# Substitutions in an antibody against a thioredoxin-like protein

Target, a thioredoxin-like protein from Hyloidea: MAIEHIQDKASMERCIQEAGGKLVVISFISPTCRYCRMLMTYLENLNQEMRGVIFRKVDINASPDLMDEYNIHSVPYTYLVKNGQLQNQVKGADEESLINRIMELKD

Starting antibody Fv (heavy chain HC and light chain LC, each numbered sequentially; residues without a chain label are the target's): VH: EVKLEESGGGLVQPGGSMKLSCAASGFDFDFAPMDWVRQSPEKGLEWVAEIPDKKYGYATNYAESVKGRFTISRDDSRSVVYLQMNNLKPEDTGIYYCTGWDSLYWGQGTTLTVSS VL: DIVLTQSPASLAVSLGQRATISCRASESVIDGDIDVLNWFQQKAGQPPKFLIYAASKLKSGVPARFSGSGSGTDFSLIIHPVEEDDTAVYFCQQSLKVPYTFGGGTKLEIK

The predicted pose of the binder on its target:
């Protein structure tokens, strides 16, 4: 049950629209970046534990248009979206900030 | 658009010093790990040094061939990475590239020549 | 240090044919499920340009005639069909751990 890639704008919009009130955690990453790989290992564990939260990733090397669309200028970068609305964002591999924000928003 | 622009290269005698600069724009520099990579005909591409972003305490790492002689640093307020190079040797001759996010982005390079 | 050995050092290929470049790592470059092995193209007078990451994934904008394969320690860059614009030096790189290391390069020429 690995975290699923979002590859284009249509898939991103569909994911957000179909979330059904669940928190959506979207991480913009590059597999070439050591800190991105560290963050993704952490998030894969959360994904297994938190069935009520939707985790997704965007590979910026494959989908640079999504970086532009969402005004992303660094990786890793995580958006927290609920009911179609951006609720919070976390720059960098800041696991503590990310879990705190997820716990605030997931219910 | 990401832009990395190196400067400060030139001709220097063995044992001398030189400081390279890399001006960055088009991204959140504060959250970008930065590196120097050099290239010479004899040794090809060699990673020289890294400086992670603030979250990781700016904990630098160096290639063994430059430890104790080179110092990487950064000024996040100016979006600049530096490479201070001391006790230069002929084998340090090459093109020095500034790179970001583990070689994802590259500058155009600045040339250092260490020769009598 | 992870040593990357490329072969051949130079390669001449006819237009439209297949070029295969090998990269062997002295130890595994896997981090979880990701082979942290990248391929770069460098044309004369330019910095290296990112082509392939994670052994086999194409960076956006790179033509589909470029492909990467392999896992663990043995990797290949394949160019098929070769075009005139492909004249360059090609490097593999591991970015798994410091010191990050590069292969010695392979010069591709079109005969």
């Amino acid at each position: 049950m690995a975290i699923e890639h979002i590859q284009d704008k249509a898939s991103m919009e569909r994911c957000i629209q179909e979330a059904g009130g669940k928190l959506v955690v979207i991480s913009f990453i590059s597999p070439t970046c050591r800190y991105c790989r560290m963050l993704m290992t952490y998030l894969e564990n959360l994904n297994q534990e938190m069935r009520g939260v939707i985790f997704r990733k965007v590979d910026i090397n494959a989908s640079p248009d999504l970086m532009d669309e969402y005004n992303i200028h660094s990786v890793p970068y995580t958006y927290l979206v609920k009911n179609g609305q951006l609720q919070n964002q976390v720059k960098g591999a800041d696991e503590e900030s990310l879990i705190n924000r997820i716990m605030e928003l997931k219910d | 658009e990401v832009k990395l622009e190196e400067s400060g290269g030139g001709l220097v005698q063995p044992g001398g010093s030189m400081k390279l600069s890399c001006a960055a724009s088009g991204f959140d520099f504060d959250f970008a790990p930065m590196d120097w990579v050099r290239q010479s005909p004899e040794k090809g591409l060699e990673w020289v040094a890294e400086i992670p972003d603030k979250k990781y305490g700016y904990a630098t790492n160096y290639a063994e061939s430059v430890k104790g002689r080179f110092t990487i640093s950064r000024d996040d307020s100016r979006s600049v990475v530096y490479l201070q190079m001391n006790n230069l040797k002929p084998e340090d001759t090459g093109i020095y590239y500034c790179t970001g996010w583990d070689s994802l982005y590259w500058g155009q390079g600045t040339t250092l020549t260490v020769s009598s | 240090d992870i040593v990357l050995t490329q072969s051949p050092a130079s390669l001449a290929v006819s237009l439209g044919q297949r070029a295969t470049i090998s990269c062997r790592a002295s130890e595994s470059v896997i981090d979880g499920d990701i082979d942290v092995l990248n391929w770069f193209q460098q044309k004369a007078g330019q910095p290296p340009k990112f082509l392939i990451y994670a052994a086999s994934k194409l960076k956006s904008g790179v033509p589909a005639r470029f492909s990467g394969s392999g896992s663990g320690t043995d990797f290949s860059l394949i160019i098929h069909p070769v075009e005139e614009d492909d004249t360059a030096v090609y490097f593999c790189q591991q970015s798994l751990k410091v010191p990050y290391t590069f292969g010695g390069g392979t010069k591709l020429e079109i005969k």

All structures and binding changes here are computed predictions, unconfirmed by measurement.

## 1. HC K55->L + LC L96->E

HC K55 in CDR-H2 forms a salt bridge with D94, and LC L96 in CDR-L3 grazes R37. What would you expect this pair to do to binding, if anything?

It is predicted to strengthen it, and this variant becomes the parent sequence. HC L55 lies against G92 and D94, while the LC E96 backbone hydrogen-bonds to R37. Either gain might outweigh the lost salt bridge.

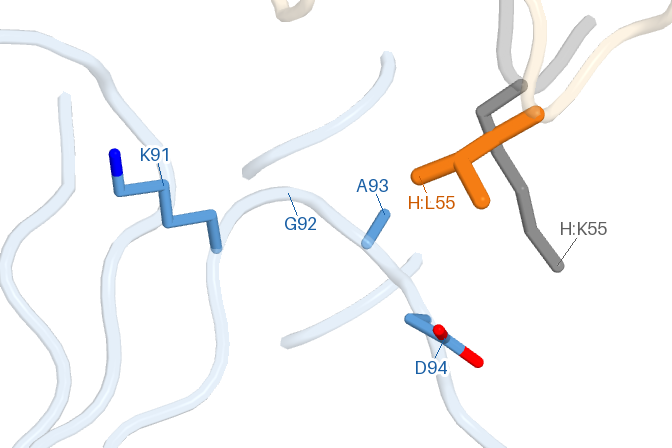
HC K55->L beside target G92 and D94, with the old side chain gray, the new one orange and target residues blue. Dashes in these pictures mark polar contacts in a single prediction; the text goes by what most predictions agree on, which may be fewer bonds.

## 2. HC D30->E + HC A32->T

Neither CDR-H1 residue has a steady target contact. Any binding penalty?

None is predicted, and no bonus either, so the parent sequence stays. HC T32 brushes H73 and S74. HC W101 trades C33 and a hydrogen bond to V75 for I60, M67 and H73, and HC D102 loses its bond to R34. These changes may cancel.

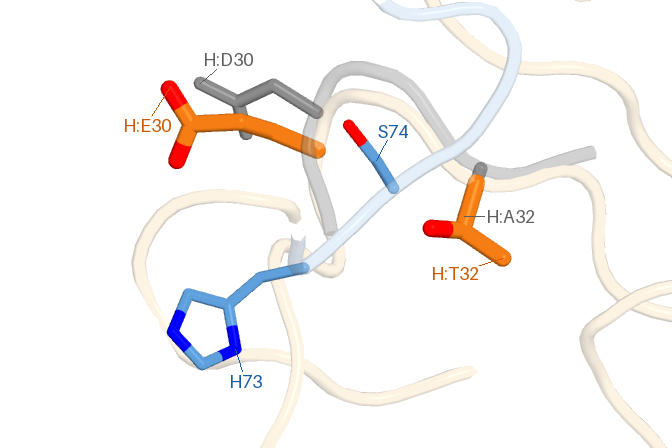
HC D30->E + HC A32->T with target H73 and S74.

## 3. LC Y53->R + LC V98->W

Framework residue LC Y53 rests on P31, T32, D59 and N61, hydrogen-bonding to D59. LC V98 grazes R34. Do these substitutions damage the interface?

Yes, predicted binding suffers greatly. LC R53 hydrogen-bonds to S30 and T32 but leaves D59 and N61, and LC W98 finds no steady partner. A flexible arginine may replace the flat phenol ring poorly.

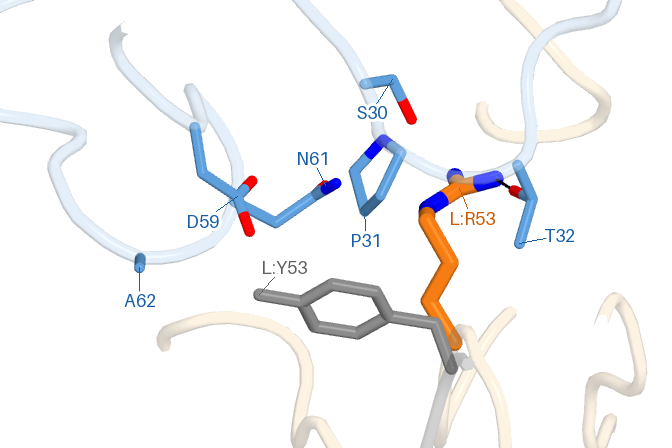
LC Y53->R with target S30, T32, D59 and N61.

## 4. HC G26->N + HC L55->A

HC G26 skims H73, and HC L55 covers G92 and D94. Is this variant a poorer binder than the parent sequence?

Yes, far poorer in the prediction. HC N26 still skims H73, but HC A55 loses steady contact. Alanine is probably too short, although replacing a flexible glycine could also cost something.

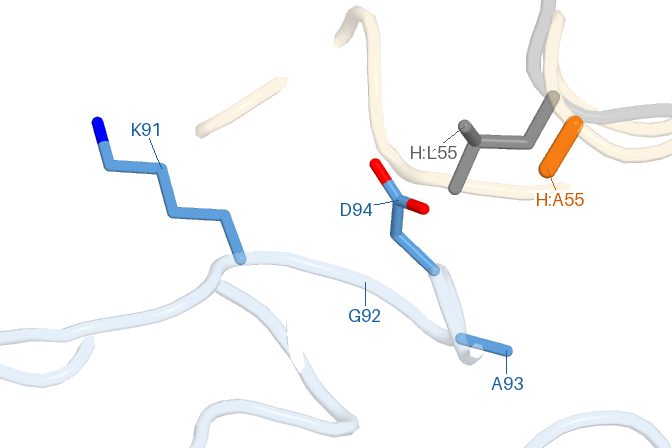
HC L55->A with target G92 and D94.

## 5. HC D28->T + HC P52->L + HC L104->S + LC V36->L

HC D28 contacts H73 and S74 and pairs with K91. HC P52 meets Y35, HC L104 grazes S30, T32, I60 and N61, and LC V36 meets R37. Would binding be unaffected?

No, it is predicted to drop sharply. No reliable complex emerges, so contacts cannot identify the cause. Removing the charge opposite K91 is one candidate.

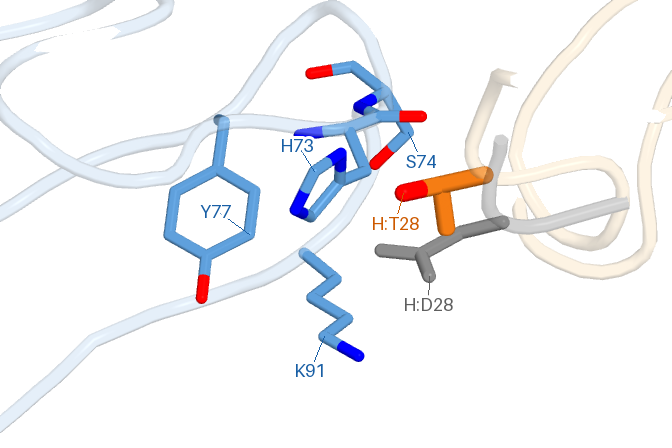
HC D28->T, superimposed on the parent sequence's pose, with target H73, S74 and K91.

## 6. HC A32->T + HC Y56->Q + HC S103->L + HC L104->I

HC Y56 leans on Y35 and HC L104 grazes the target, while HC A32 and HC S103 lack steady contacts. What would you expect of binding?

It is predicted to strengthen, and all four substitutions carry forward. HC Q56 keeps Y35, HC T32 and HC I104 touch only lightly, and HC L103 has no steady partner. HC W101 shifts toward I60, M67 and H73, but it does so in variant 2 without benefit, so the contacts leave this gain unexplained.

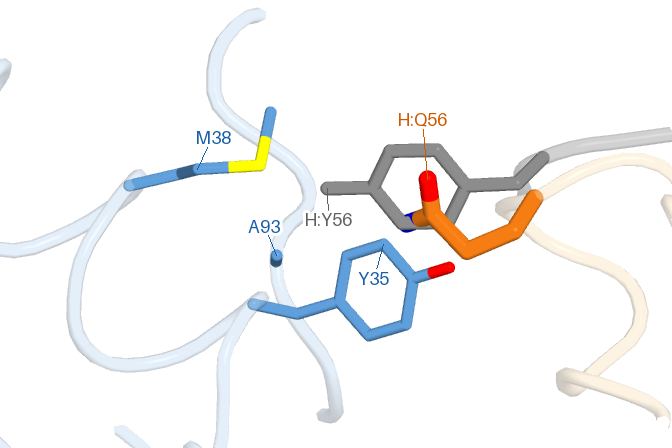
HC Y56->Q with target Y35, M38 and A93.

## 7. HC P33->L

This CDR-H1 proline sits against Y35. Does replacing it carry a binding penalty?

No, the prediction is a bonus, giving a new parent sequence. HC L33 only brushes R34 and Y35. However, HC D102 regains its hydrogen bond to the R34 backbone, LC E96 bonds to R37 again, and LC V36 reaches T32 as HC D102 and LC F50 leave it. The benefit may be indirect, with the loops settling differently once proline's constraint is gone.

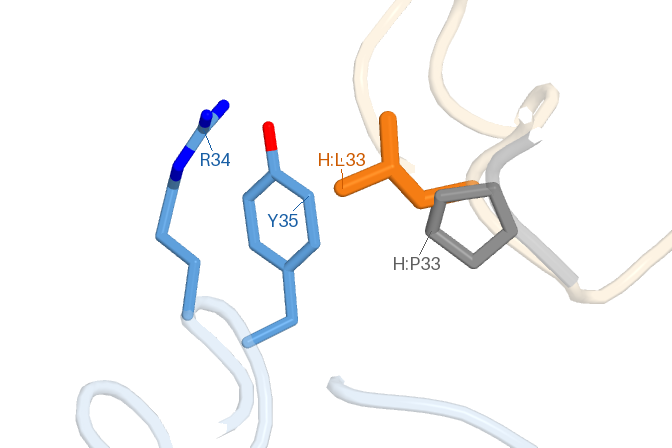
HC P33->L with target R34 and Y35.

## 8. HC D28->Q + HC F31->V

HC D28 hydrogen-bonds to H73 and S74 and forms a salt bridge with K91, which HC F31 also touches. Does this pair harm the interface?

Yes, modelled binding suffers badly. HC Q28 keeps the backbone bond to H73 but loses the S74 bond and the salt bridge, and HC V31 makes only glancing contacts. K91 probably favors a negative charge, a broad ring along its side chain, or both.

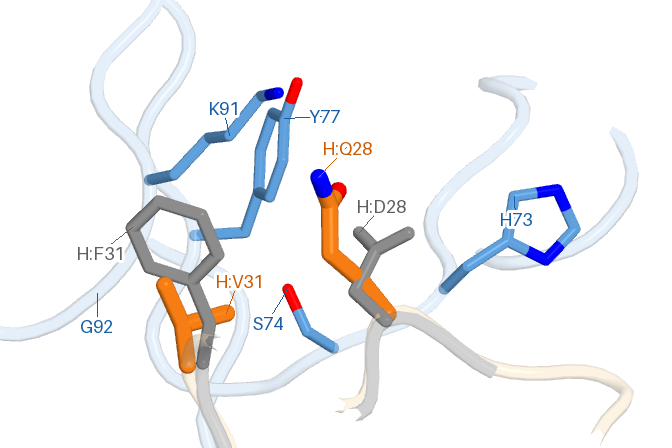
HC D28->Q + HC F31->V with target H73, S74 and K91.

## 9. LC Y53->L + LC L58->F + LC S60->P + LC S95->T

LC Y53 bonds to D59 and LC L58 grazes N61. The backbones of LC S60 and LC S95 bond to N61 and R37, respectively. Is this a poorer binder?

Yes, it is predicted to be poorer. LC F58 and LC T95 behave like their predecessors, but the bonds to D59 and N61 at the other two positions disappear. Leucine's lack of a hydroxyl and proline's lack of a backbone NH are plausible causes.

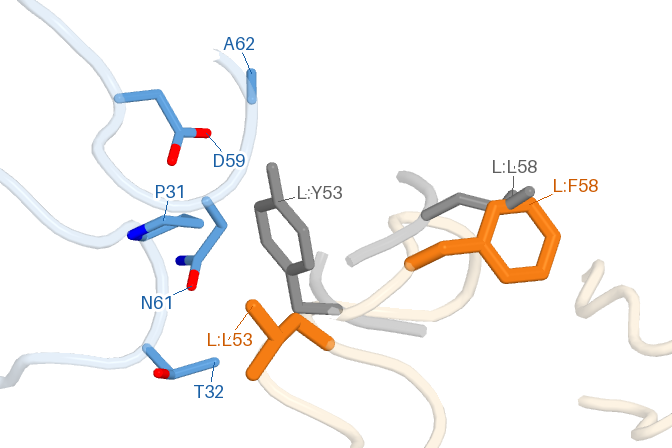
LC Y53->L + LC L58->F with target T32, D59 and N61.

## 10. LC Y100->R

LC Y100 in CDR-L3 hydrogen-bonds to R34. Is it true that arginine here leaves binding unaffected?

Yes, essentially, in the prediction, and the parent sequence stays. LC R100 puts a positive charge near R34, and two backbone bonds to R37 vanish. The contacts do not explain this tolerance.

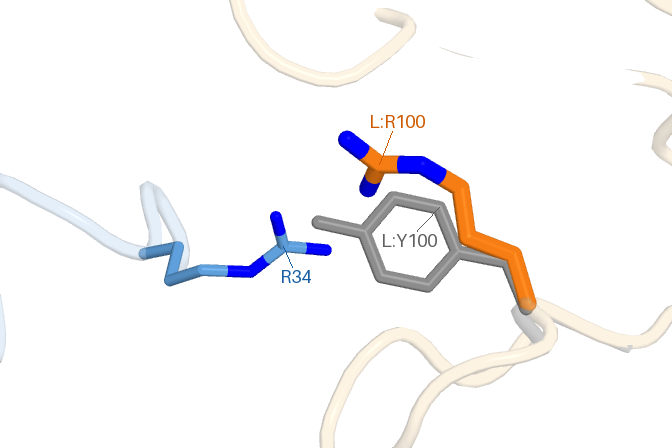
LC Y100->R with target R34.

## 11. HC F31->Y + HC T32->S + HC P52->A + HC W101->F

The first three residues touch K91, S74 (lightly) and Y35, respectively. HC W101 in CDR-H3 spans I60, M67 and H73 to V75. What should happen to binding, if anything?

Probably nothing, by the computation, so the parent sequence remains. The first three positions keep their partners, and HC F101 holds I60, S74 and V75. A smaller aromatic ring may suffice on this partly hydrophobic patch.

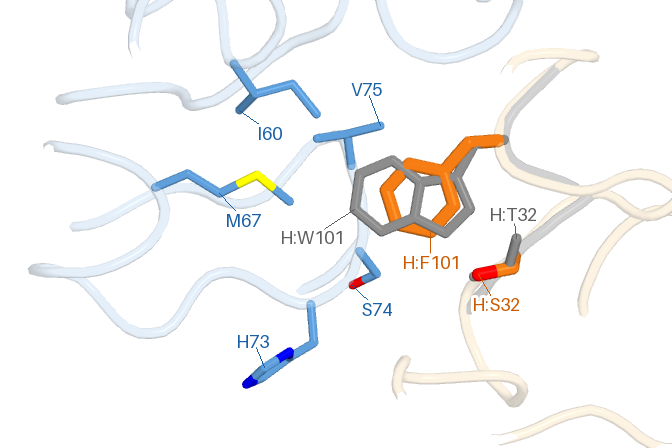
HC W101->F + HC T32->S with target I60, M67, S74 and V75.

## 12. HC D102->T + LC D31->S + LC D35->S + LC Y53->W

HC D102 touches C33 and bonds to the R34 backbone. LC D31 pairs with R37, LC D35 grazes T32, and LC Y53 bonds to D59. Any binding penalty?

Yes, a large predicted one. LC W53 keeps the D59 bond, but HC T102 loses R34, LC S31 offers R37 only an uncharged hydrogen bond, and LC S35 loses contact. Removing three acids from a surface facing two arginines is a likely cause, though tryptophan's bulk may contribute.

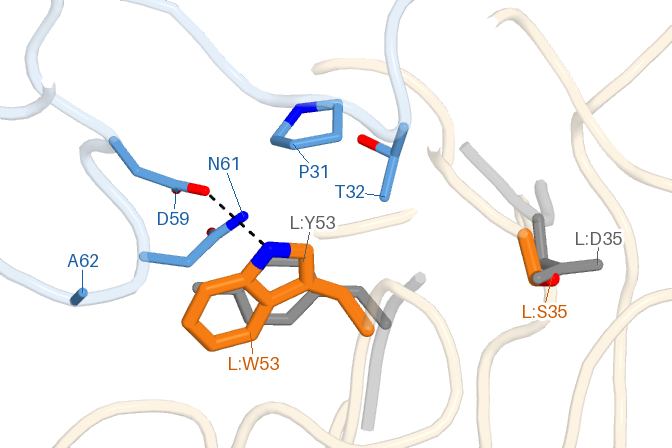
LC Y53->W + LC D35->S with target P31, T32, D59 and N61.

## 13. LC Y53->F

LC Y53 lies across P31, D59 and N61, hydrogen-bonding to D59. Does phenylalanine damage the interface?

Yes, binding is predicted to suffer severely. The ring keeps all three neighbors, but the D59 bond goes, as does the bond from HC D102 to R34. Since only a hydroxyl is removed, its pairing with the D59 carboxylate appears important.

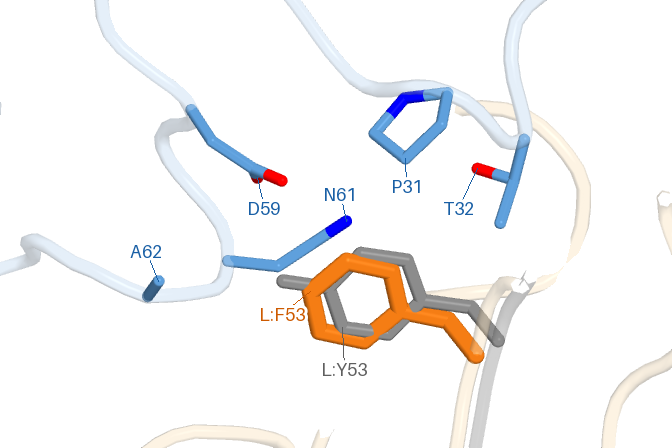
LC Y53->F with target P31, D59 and N61.

## 14. HC D102->N

HC D102 in CDR-H3 sits against C33 and bonds to the R34 backbone. Is the asparagine variant a poorer binder?

Yes, much poorer by prediction, with no trustworthy pose to inspect. Asparagine keeps the size but removes the charge, suggesting that a carboxylate suits this spot where a target helix begins. Variant 6 does well without the R34 bond, so charge may matter more than that bond.

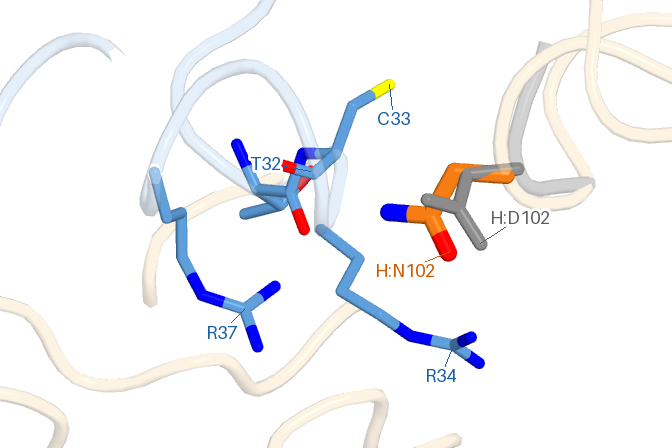
HC D102->N, superimposed on the parent sequence's pose, with target C33, R34 and R37.

## 15. HC G26->S + HC L55->E + HC Q56->N + LC V36->P

HC G26 skims H73, HC L55 covers G92 and D94, HC Q56 meets Y35, and LC V36 touches T32 and R37. Would binding be unchanged?

No, computed binding falls steeply. HC S26 and HC N56 keep their contacts, but LC P36 loses T32, and HC E55 leaves G92 and sets a negative charge beside D94. Repulsion is a plausible contributor.

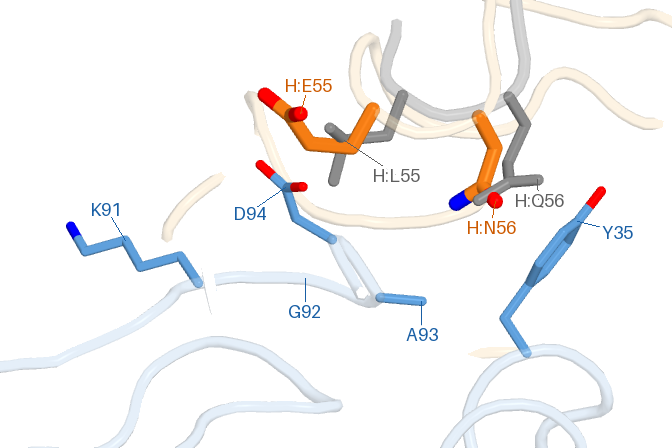
HC L55->E + HC Q56->N with target Y35, G92 and D94.

## 16. LC N38->Q + LC Y53->T + LC K59->R + LC Y100->H

LC N38 grazes T32, and the other three hydrogen-bond to D59, N61 and R34, respectively. What would you expect this set to do to binding?

It is predicted to weaken it. LC Q38 and LC T53 bond to T32 and LC H100 keeps R34, but the D59 bond is lost and LC R59 merely brushes N61. As in variant 3, bonds to T32 seem not to compensate.

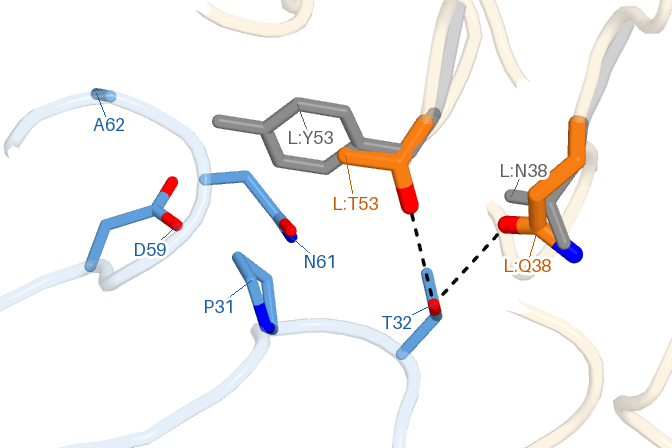
LC Y53->T + LC N38->Q with target T32, D59 and N61.

## 17. LC Y100->L

LC Y100 hydrogen-bonds to R34. Is there a binding penalty for leucine here?

The prediction shows neither penalty nor bonus, so the parent sequence stands. LC L100 has no steady contact. Together with variant 10, this suggests that the tyrosine's bond adds little.

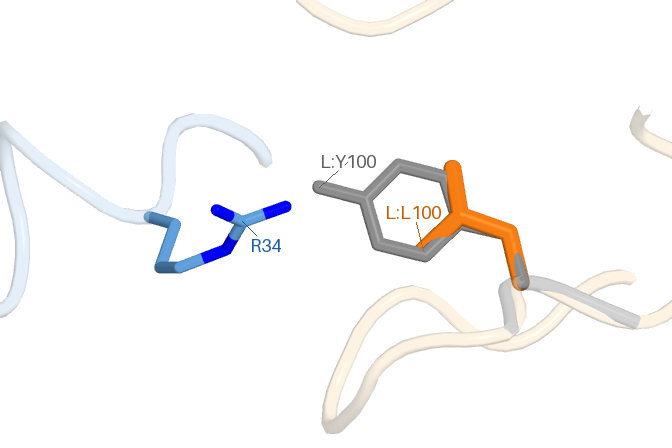
LC Y100->L with target R34.

## What the predictions favor

Variant 7 is the best design, predicted to bind far better than the start, with a confidently modelled interface. It carries HC A32->T + HC P33->L + HC K55->L + HC Y56->Q + HC S103->L + HC L104->I + LC L96->E.

Its sequence: VH: EVKLEESGGGLVQPGGSMKLSCAASGFDFDFTLMDWVRQSPEKGLEWVAEIPDKLQGYATNYAESVKGRFTISRDDSRSVVYLQMNNLKPEDTGIYYCTGWDLIYWGQGTTLTVSS VL: DIVLTQSPASLAVSLGQRATISCRASESVIDGDIDVLNWFQQKAGQPPKFLIYAASKLKSGVPARFSGSGSGTDFSLIIHPVEEDDTAVYFCQQSEKVPYTFGGGTKLEIK

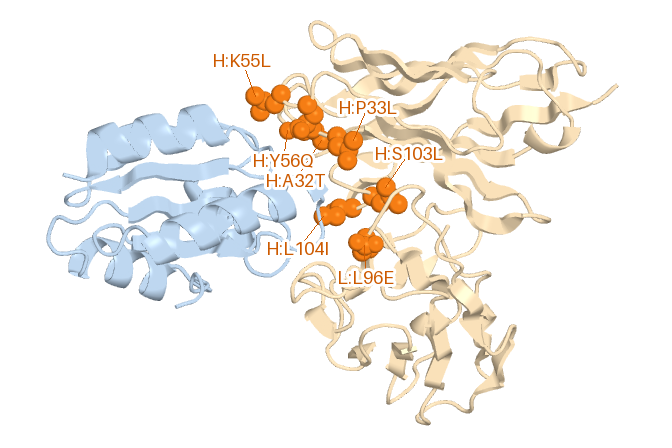
The final complex, with the target pale blue, the antibody pale orange and side chains that differ from the start as orange spheres.

Single substitutions give the clearest guidance. The predictions favor tyrosine at LC 53 facing D59, aspartate at HC 102 beside C33 and R34, and leucine over proline at HC 33. LC 100 is tolerant.

More tentatively, combined substitutions favor acids at HC 28 and LC 31 opposite K91 and R37, aromatic rings at HC 31 against K91 and HC 101 against I60 and V75, and leucine at HC 55 over G92 and D94. They argue against a tiny or acidic side chain at HC 55, and against proline at LC 60, whose backbone bonds to N61. Above all, the predictions disfavor losing the hydroxyl at LC 53 or the charge at HC 102, even when the replacement has nearly the same shape.